Engineer: The target is a bacterial SRPBCC family protein: MASIQKELIIEVDAGRVWSVLRDVAHVDRLFAGVLTGARLDGDVRTVTFANGLVVRERIIGIDDARQRVVYSVLDQPFQHHSASMHVLPEEGERCRFIWISDFLPNSLVEMVSPLVEDGARVMKQNLESGRTPPP

The starting design is an 83-residue minibinder: DDEVRAAYREFIGEPMSDEDLQAYLWFRNAMQTFAEKYADDLDLLERKLERALADLSPDIKRFLRRVRREFLEPLRRRARRRR

Folding the sequences together gives this model.
């Protein structure tokens, strides 16, 4: 099983980051520049990437006590997919953001890794700039 | 999507499944993202893209190799001109 763990420090306090992250229906605001849209219908979120990729994700859980959200990509090419985004407090109005993705088949790591890297960078920039679309 | 499905049908000879369309869209996104990261090592970029195809069925794999070739050719041509 392929596993990607991306960890970074965000120069925004954990509570504020979590307030944006837990609003799963508007994940496109968090990832503005990479995502162009998001819609939640029941527990299934549909996100649209700037390049036209459309991805359906089941929201597995939103855990406010842990500040952790879990979701699963539903469609091919994945045989299995589970991912989480987790926010932990750090000193000095900062937080640690941990994004873990576990999936099959293993070869998909080459497709998924660039999305996680680019997404993490854009998300950090958006949060630290105070920009959360729509303006 | 309609243009991609038409290109697939022309090249492969069969209609493109929804599953294969999703594989194409994921692969296209990876190509675009990796091109910026590995602009200075196109051989590495090509190897990473080939590994991404490993578990796909033969027809979609053949199609995506063509897509990759058409994507890399202009990049390799530009790299040669800068020498």
């Amino acid at each position: 099983m392929a596993s990607i763990q991306k960890e970074l420090i965000i120069e925004v306090d954990a509570g504020r980051v979590w307030s944006v992250l837990r609003d799963v229906a508007h994940v496109d605001r968090l990832f503005a520049g990479v995502l162009t849209g998001a819609r939640l219908d029941g527990d299934v979120r549909t996100v649209t990437f700037a390049n036209g990729l459309v991805v359906r994700e089941r929201i597995i859980g939103i855990d406010d006590a842990r500040q952790r959200v879990v979701y699963s990509v539903l469609d091919q090419p994945f045989q299995h997919h589970s991912a989480s985004m987790h926010v932990l407090p750090e000193e000095g109005e900062r937080c640690r953001f941990i994004w873990i993705s576990d999936f099959l088949p293993n070869s998909l790591v080459e497709m998924v890794s660039p999305l996680v890297e680019d997404g993490a960078r854009v998300m950090k920039q958006n949060l630290e700039s105070g920009r959360t679309p729509p303006p | 999507d309609d243009e991609v499905r038409a290109a697939y049908r022309e090249f492969i000879g069969e209609p493109m499944s929804d599953e294969d369309l999703q594989a194409y869209l994921w692969f296209r996104n990876a190509m675009q993202t990796f091109a910026e990261k590995y602009a200075d090592d196109l051989d590495l970029l090509e190897r990473k893209l080939e590994r991404a195809l490993a578990d796909l069925s033969p027809d979609i794999k053949r199609f995506l190799r063509r897509v990759r070739r058409e994507f890399l050719e202009p990049l390799r041509r530009r790299a040669r001109r800068r020498r």

Where do they meet?

Analyst: The binder's second helix lies across a hydrophobic patch formed by target L53, V55, P77, F78, M111, P114 and L115, while its third helix reaches target E110. All structures and binding effects here are computed, not measured. Each variant is compared with the reference, the best design so far.

Engineer: What does E19I do in the binder?

Analyst: The score is essentially unchanged. Either side chain rests against target Q76 from the second helix, so the charge seems dispensable.

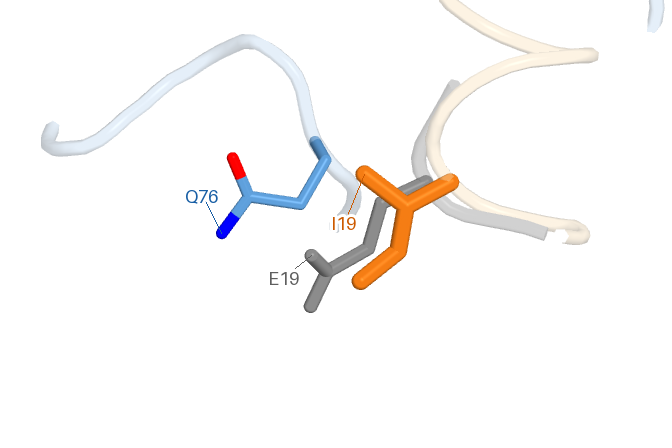
E19I beside target Q76, with the old side chain gray, the new orange and target residues blue. Here and below, any dashes link polar atoms that lie close in one sampled model; the text goes by what most predictions agree on, which may be fewer bonds.

Engineer: And Q32M?

Analyst: It also ties with the reference. Glutamine only grazes target N51, and methionine finds no lasting partner, so neither replacement is kept.

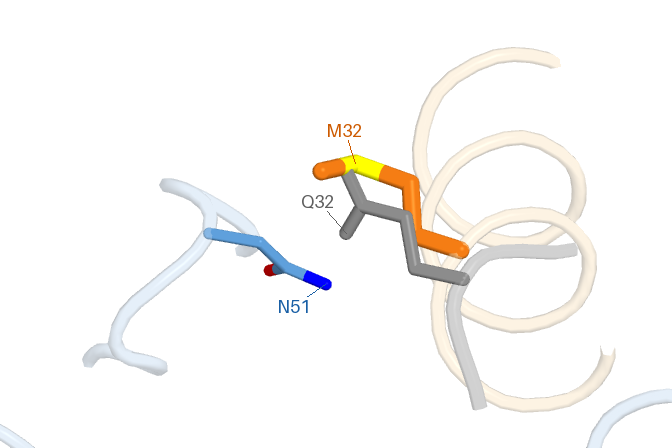
Q32M with target N51.

Engineer: What about N29H/T33V?

Analyst: The pair is predicted to improve binding and becomes the reference. Binder position 29 gives up its hydrogen bond to target N51, but histidine reaches F49 while retaining L115. V33 extends threonine's contact with target P114 to L115 and D118. Both plausibly cover the hydrophobic surface better, though their contributions cannot be separated.

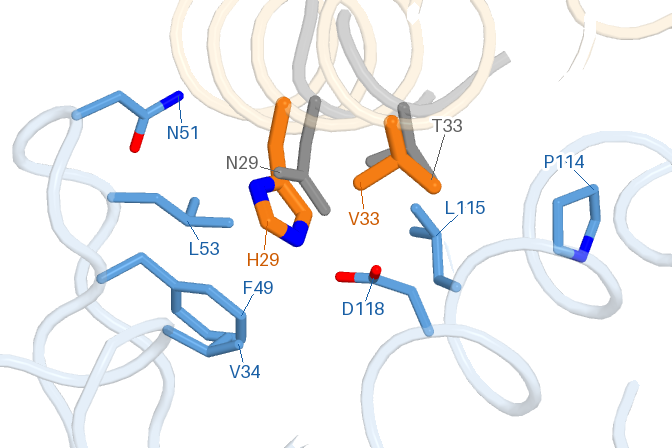
N29H/T33V with target F49, N51, L53, P114, L115 and D118.

Engineer: How does W26I/V33N fare?

Analyst: It is far inferior by the score, and no reliable bound arrangement emerges. Binder W26 had spanned target L53, V55, P77, F78, M111 and L115. Shrinking it or making position 33 polar could each undermine the hydrophobic center.

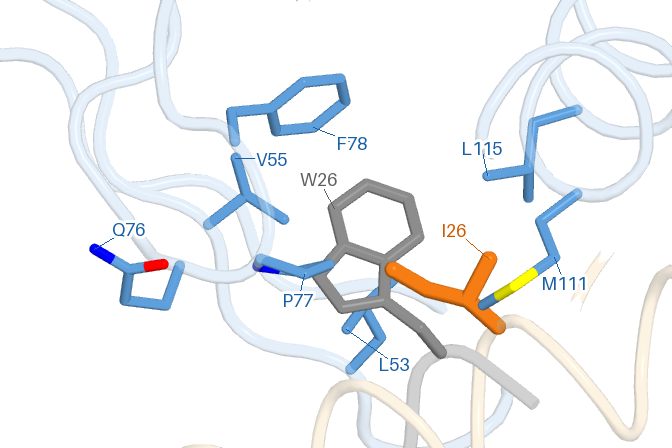
W26I with target L53, V55, P77, F78, M111 and L115.

Engineer: And F34R/E36S?

Analyst: This variant is predicted to impair binding. Binder R34 keeps target P114 and adds a salt bridge to E110, while S36 removes an acid from beside target D118. However, binder V33 loses target L115, and that packing may outweigh the improved charges.

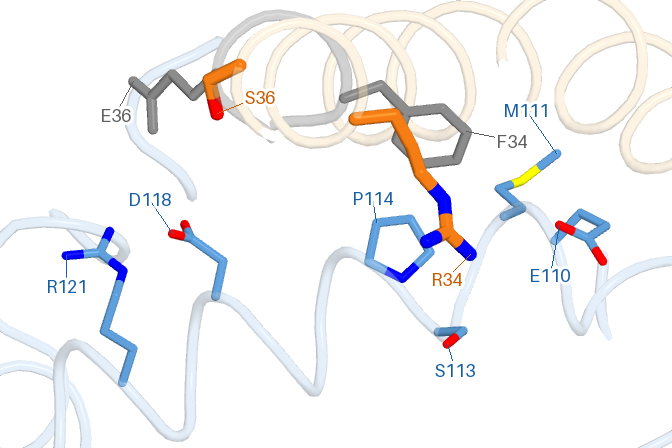
F34R/E36S with target E110, P114 and D118.

Engineer: What happens with A30N?

Analyst: Predicted binding is severely impaired, and the binder's placement becomes uncertain. Its alanine lightly brushes target M111 and L115, where a larger, polar amide probably fits poorly.

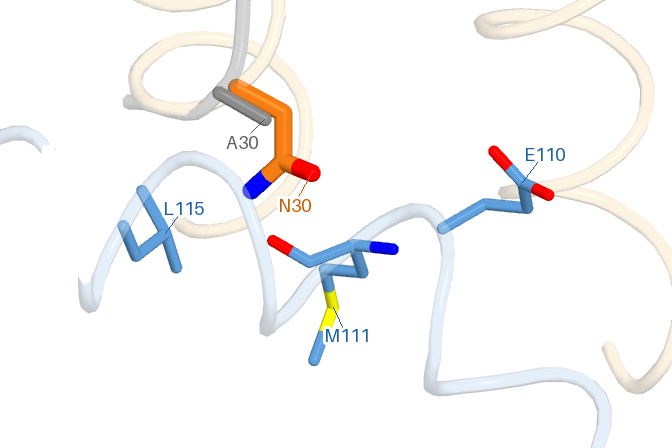
A30N with target M111 and L115.

Engineer: What about E36R?

Analyst: It is far superior by the score and becomes the reference. Glutamate sat near the like charge of target D118, whereas arginine forms a salt bridge with it. Turning repulsion into attraction likely explains the gain, despite the nearby target R121.

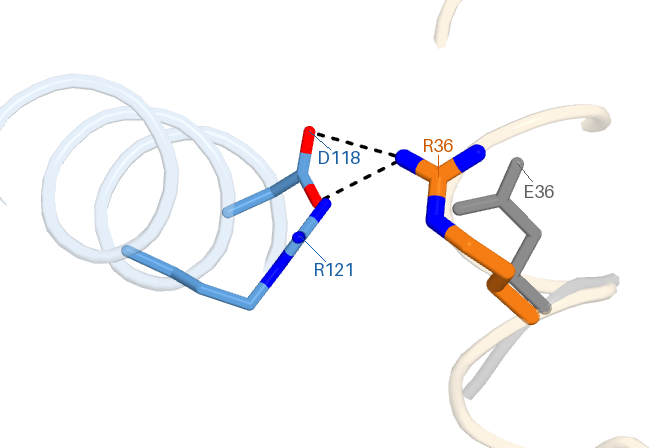
E36R with target D118 and R121.

Engineer: How does A23T compare?

Analyst: It is markedly inferior by the score. In the second helix, alanine has no stable partner and threonine just skims target Q76 and P77. Those contacts do not explain so large a drop.

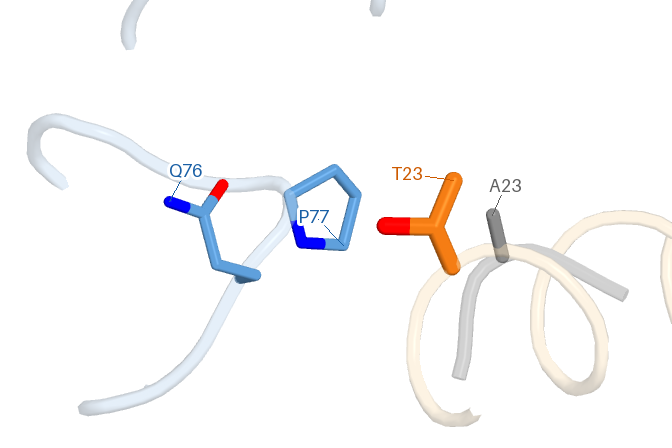
A23T with target Q76 and P77.

Engineer: And Y38T/R51A?

Analyst: The pair is predicted to impair binding greatly. Binder position 38 loses its faint contact with target P114. In the third helix, A51 still touches target E110 but lacks a positive charge to complement it. Either replacement could be responsible.

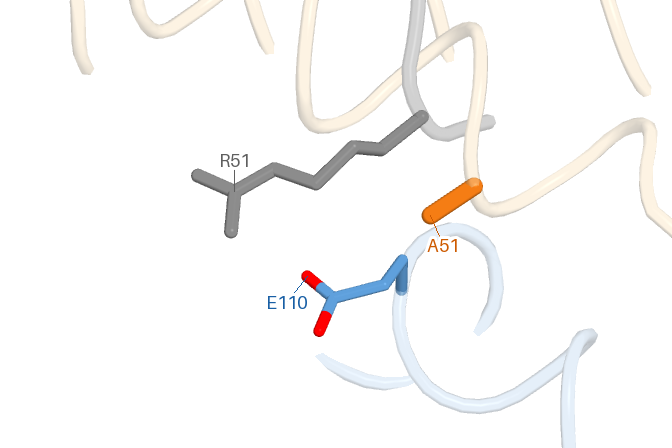
R51A with target E110.

Engineer: What does W26Y/F34H give?

Analyst: A variant inferior by the score. Binder Y26 no longer reaches target V55 and F78, and V33 loses L115. H34 gains a hydrogen bond to the target's E110 backbone, which apparently cannot offset the thinner hydrophobic packing.

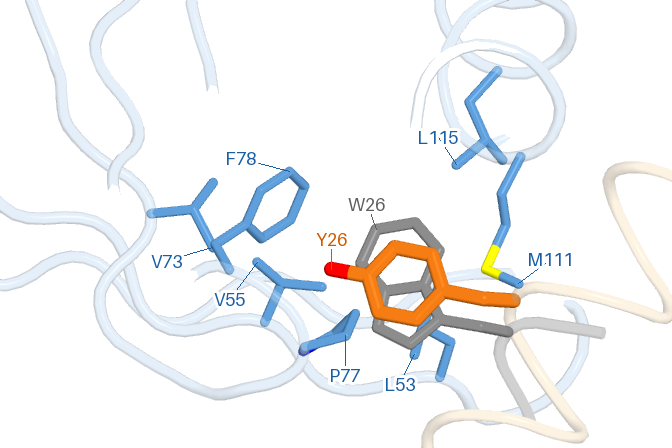
W26Y with target L53, V55, P77, F78, M111 and L115.

Engineer: What about R36K?

Analyst: It is predicted to impair binding. Lysine keeps both the salt bridge to target D118 and the proximity to R121. Arginine's broader charged group may pair better, but the contacts show no difference.

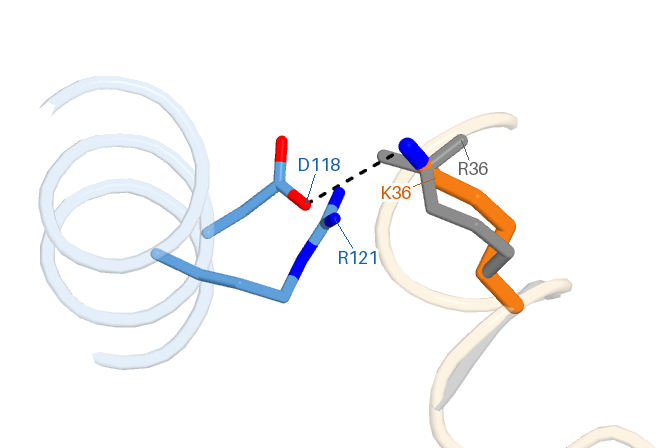
R36K with target D118 and R121.

Engineer: And Y38F?

Analyst: By the score, it is far inferior. Only a hydroxyl is removed, along with a marginal contact to target P114. The interface hardly accounts for that, so tyrosine may support the binder's own structure.

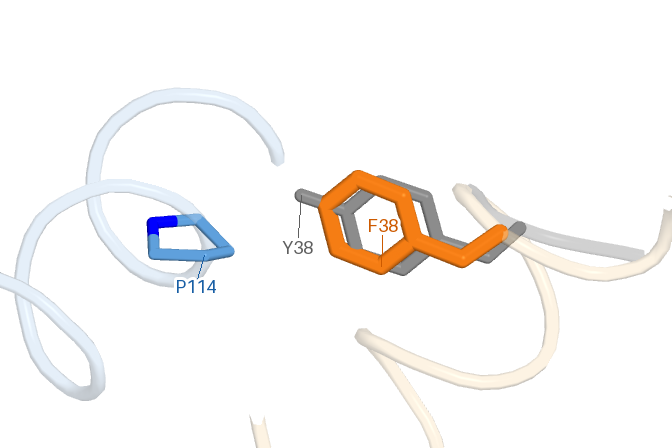
Y38F with target P114.

Engineer: How does E19K fare?

Analyst: Predicted binding stays about level, and the reference stands. Lysine leans on target Q76 as glutamate and isoleucine do, suggesting little chemical preference here.

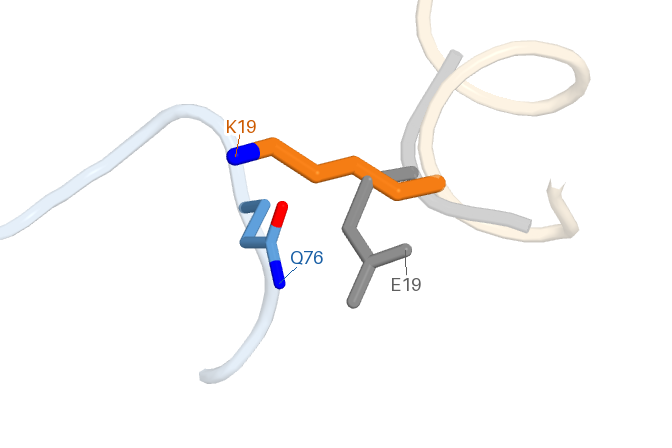
E19K with target Q76.

Engineer: What happens with V33A?

Analyst: It is predicted to impair binding sharply. Alanine still meets target P114 and D118 but falls short of L115, so valine's extra hydrophobic bulk appears important.

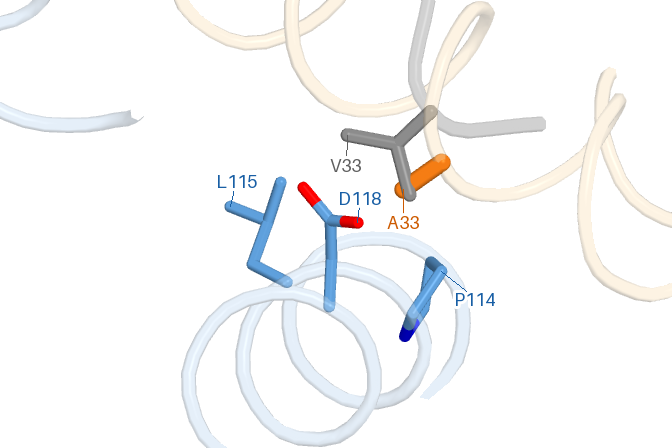
V33A with target P114, L115 and D118.

Engineer: And A23T/F34M?

Analyst: Together they are superior by the score and become the reference. Binder T23 now settles against target P77, and M34 retains phenylalanine's contact with P114. Binder F27 gains target M111, and H29 gains N51 and L53, although W26 loses M111. Since A23T alone fares badly, flexible methionine may let the helix seat differently, but F34M is never tested alone.

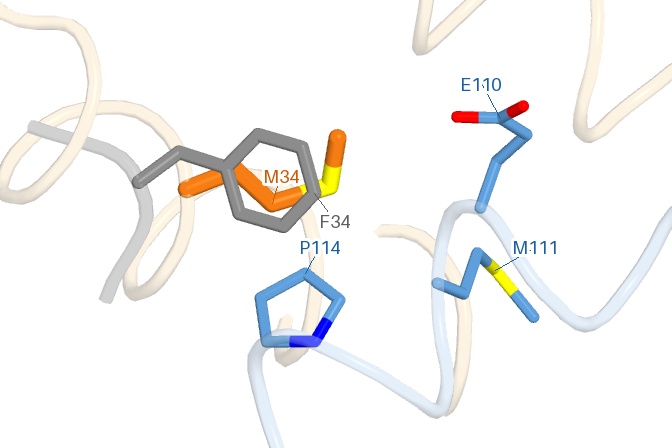
F34M with target E110, M111 and P114.

Engineer: What about D55H?

Analyst: This replacement is inferior by the score. From its binder loop, histidine keeps aspartate's contact with target P105 and hydrogen bond to S107, and adds L108. Yet binder T23, F27 and H29 lose target P77, M111 and N51 respectively, so the ring may shift the main helix.

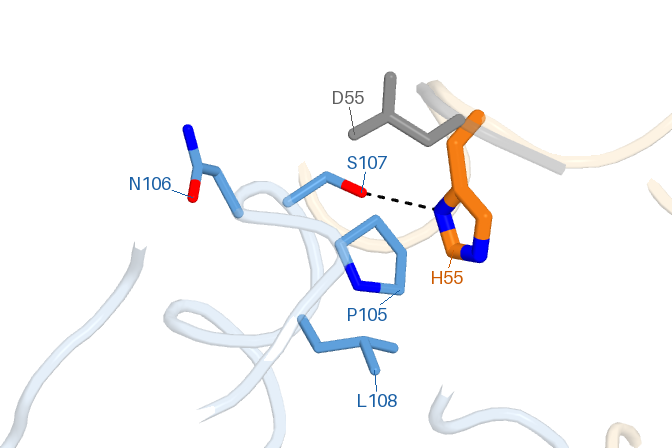
D55H with target P105, S107 and L108.

Engineer: How does W26M/V33L compare?

Analyst: It scores about the same and is not kept. Binder M26 holds target P77 and F78 and gains M111, but loses L53, V55 and L115. L33 adds target P114 to valine's L115 and D118. The gains and losses may cancel.

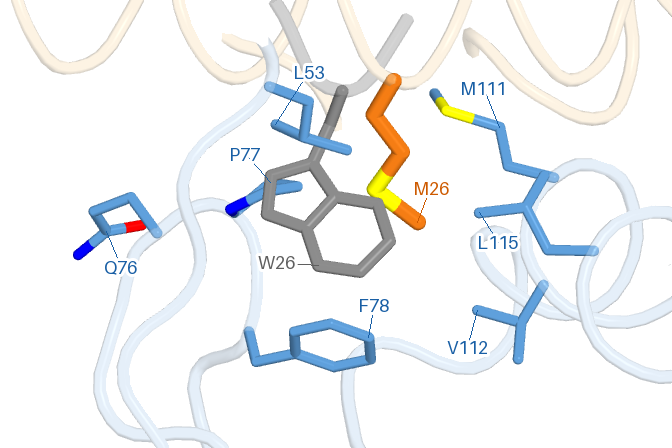
W26M with target L53, P77, F78, M111 and L115.

Engineer: And W26F?

Analyst: It is predicted to improve binding and is carried forward. Phenylalanine gives up target L53 and V55, keeps P77, F78 and L115, and picks up M111, which binder M34 now also touches. A compact, nonpolar ring seems to fit this patch better.

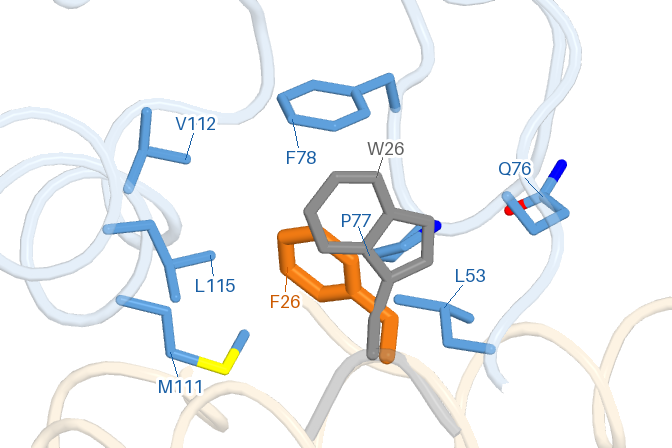
W26F with target L53, P77, F78, M111 and L115.

Engineer: Which design is best overall?

Analyst: The one carrying A23T/W26F/N29H/T33V/F34M/E36R, which is far superior to the start by the score and has a confidently modelled interface: DDEVRAAYREFIGEPMSDEDLQTYLFFRHAMQVMARKYADDLDLLERKLERALADLSPDIKRFLRRVRREFLEPLRRRARRRR

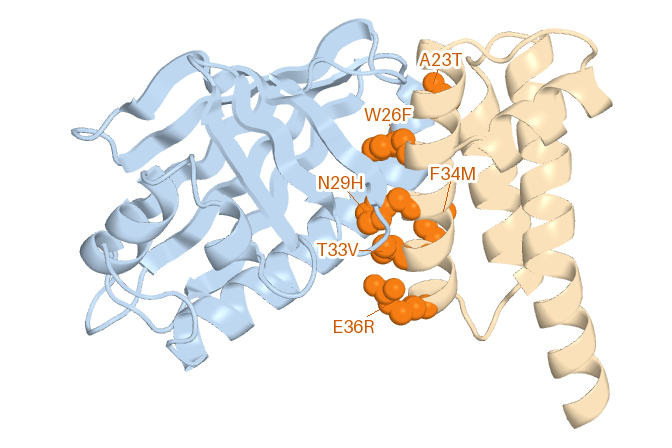
The whole final complex, with the target pale blue, the binder pale orange and side chains differing from the start as orange spheres.

Engineer: So what does this target want from a binder?

Analyst: The predictions favor a helix with a well-fitted hydrophobic face over target P77, F78, M111, P114 and L115. On the binder, that means phenylalanine at 26, a small alanine at 30 and enough nonpolar bulk at 33 to reach target L115. H29 is favored in company with V33, and T23 in company with M34.

Around that center, the predictions favor arginine at binder position 36 opposite target D118, and keeping Y38 and D55. Binder K48 and R51 form salt bridges with target E110, though neither is tested alone. Positions 19 and 32 tolerate the replacements tried.

They argue against an acid or lysine at 36, asparagine at 30, alanine at 33, threonine at 23 without M34, and new polar contacts that come at the expense of hydrophobic packing.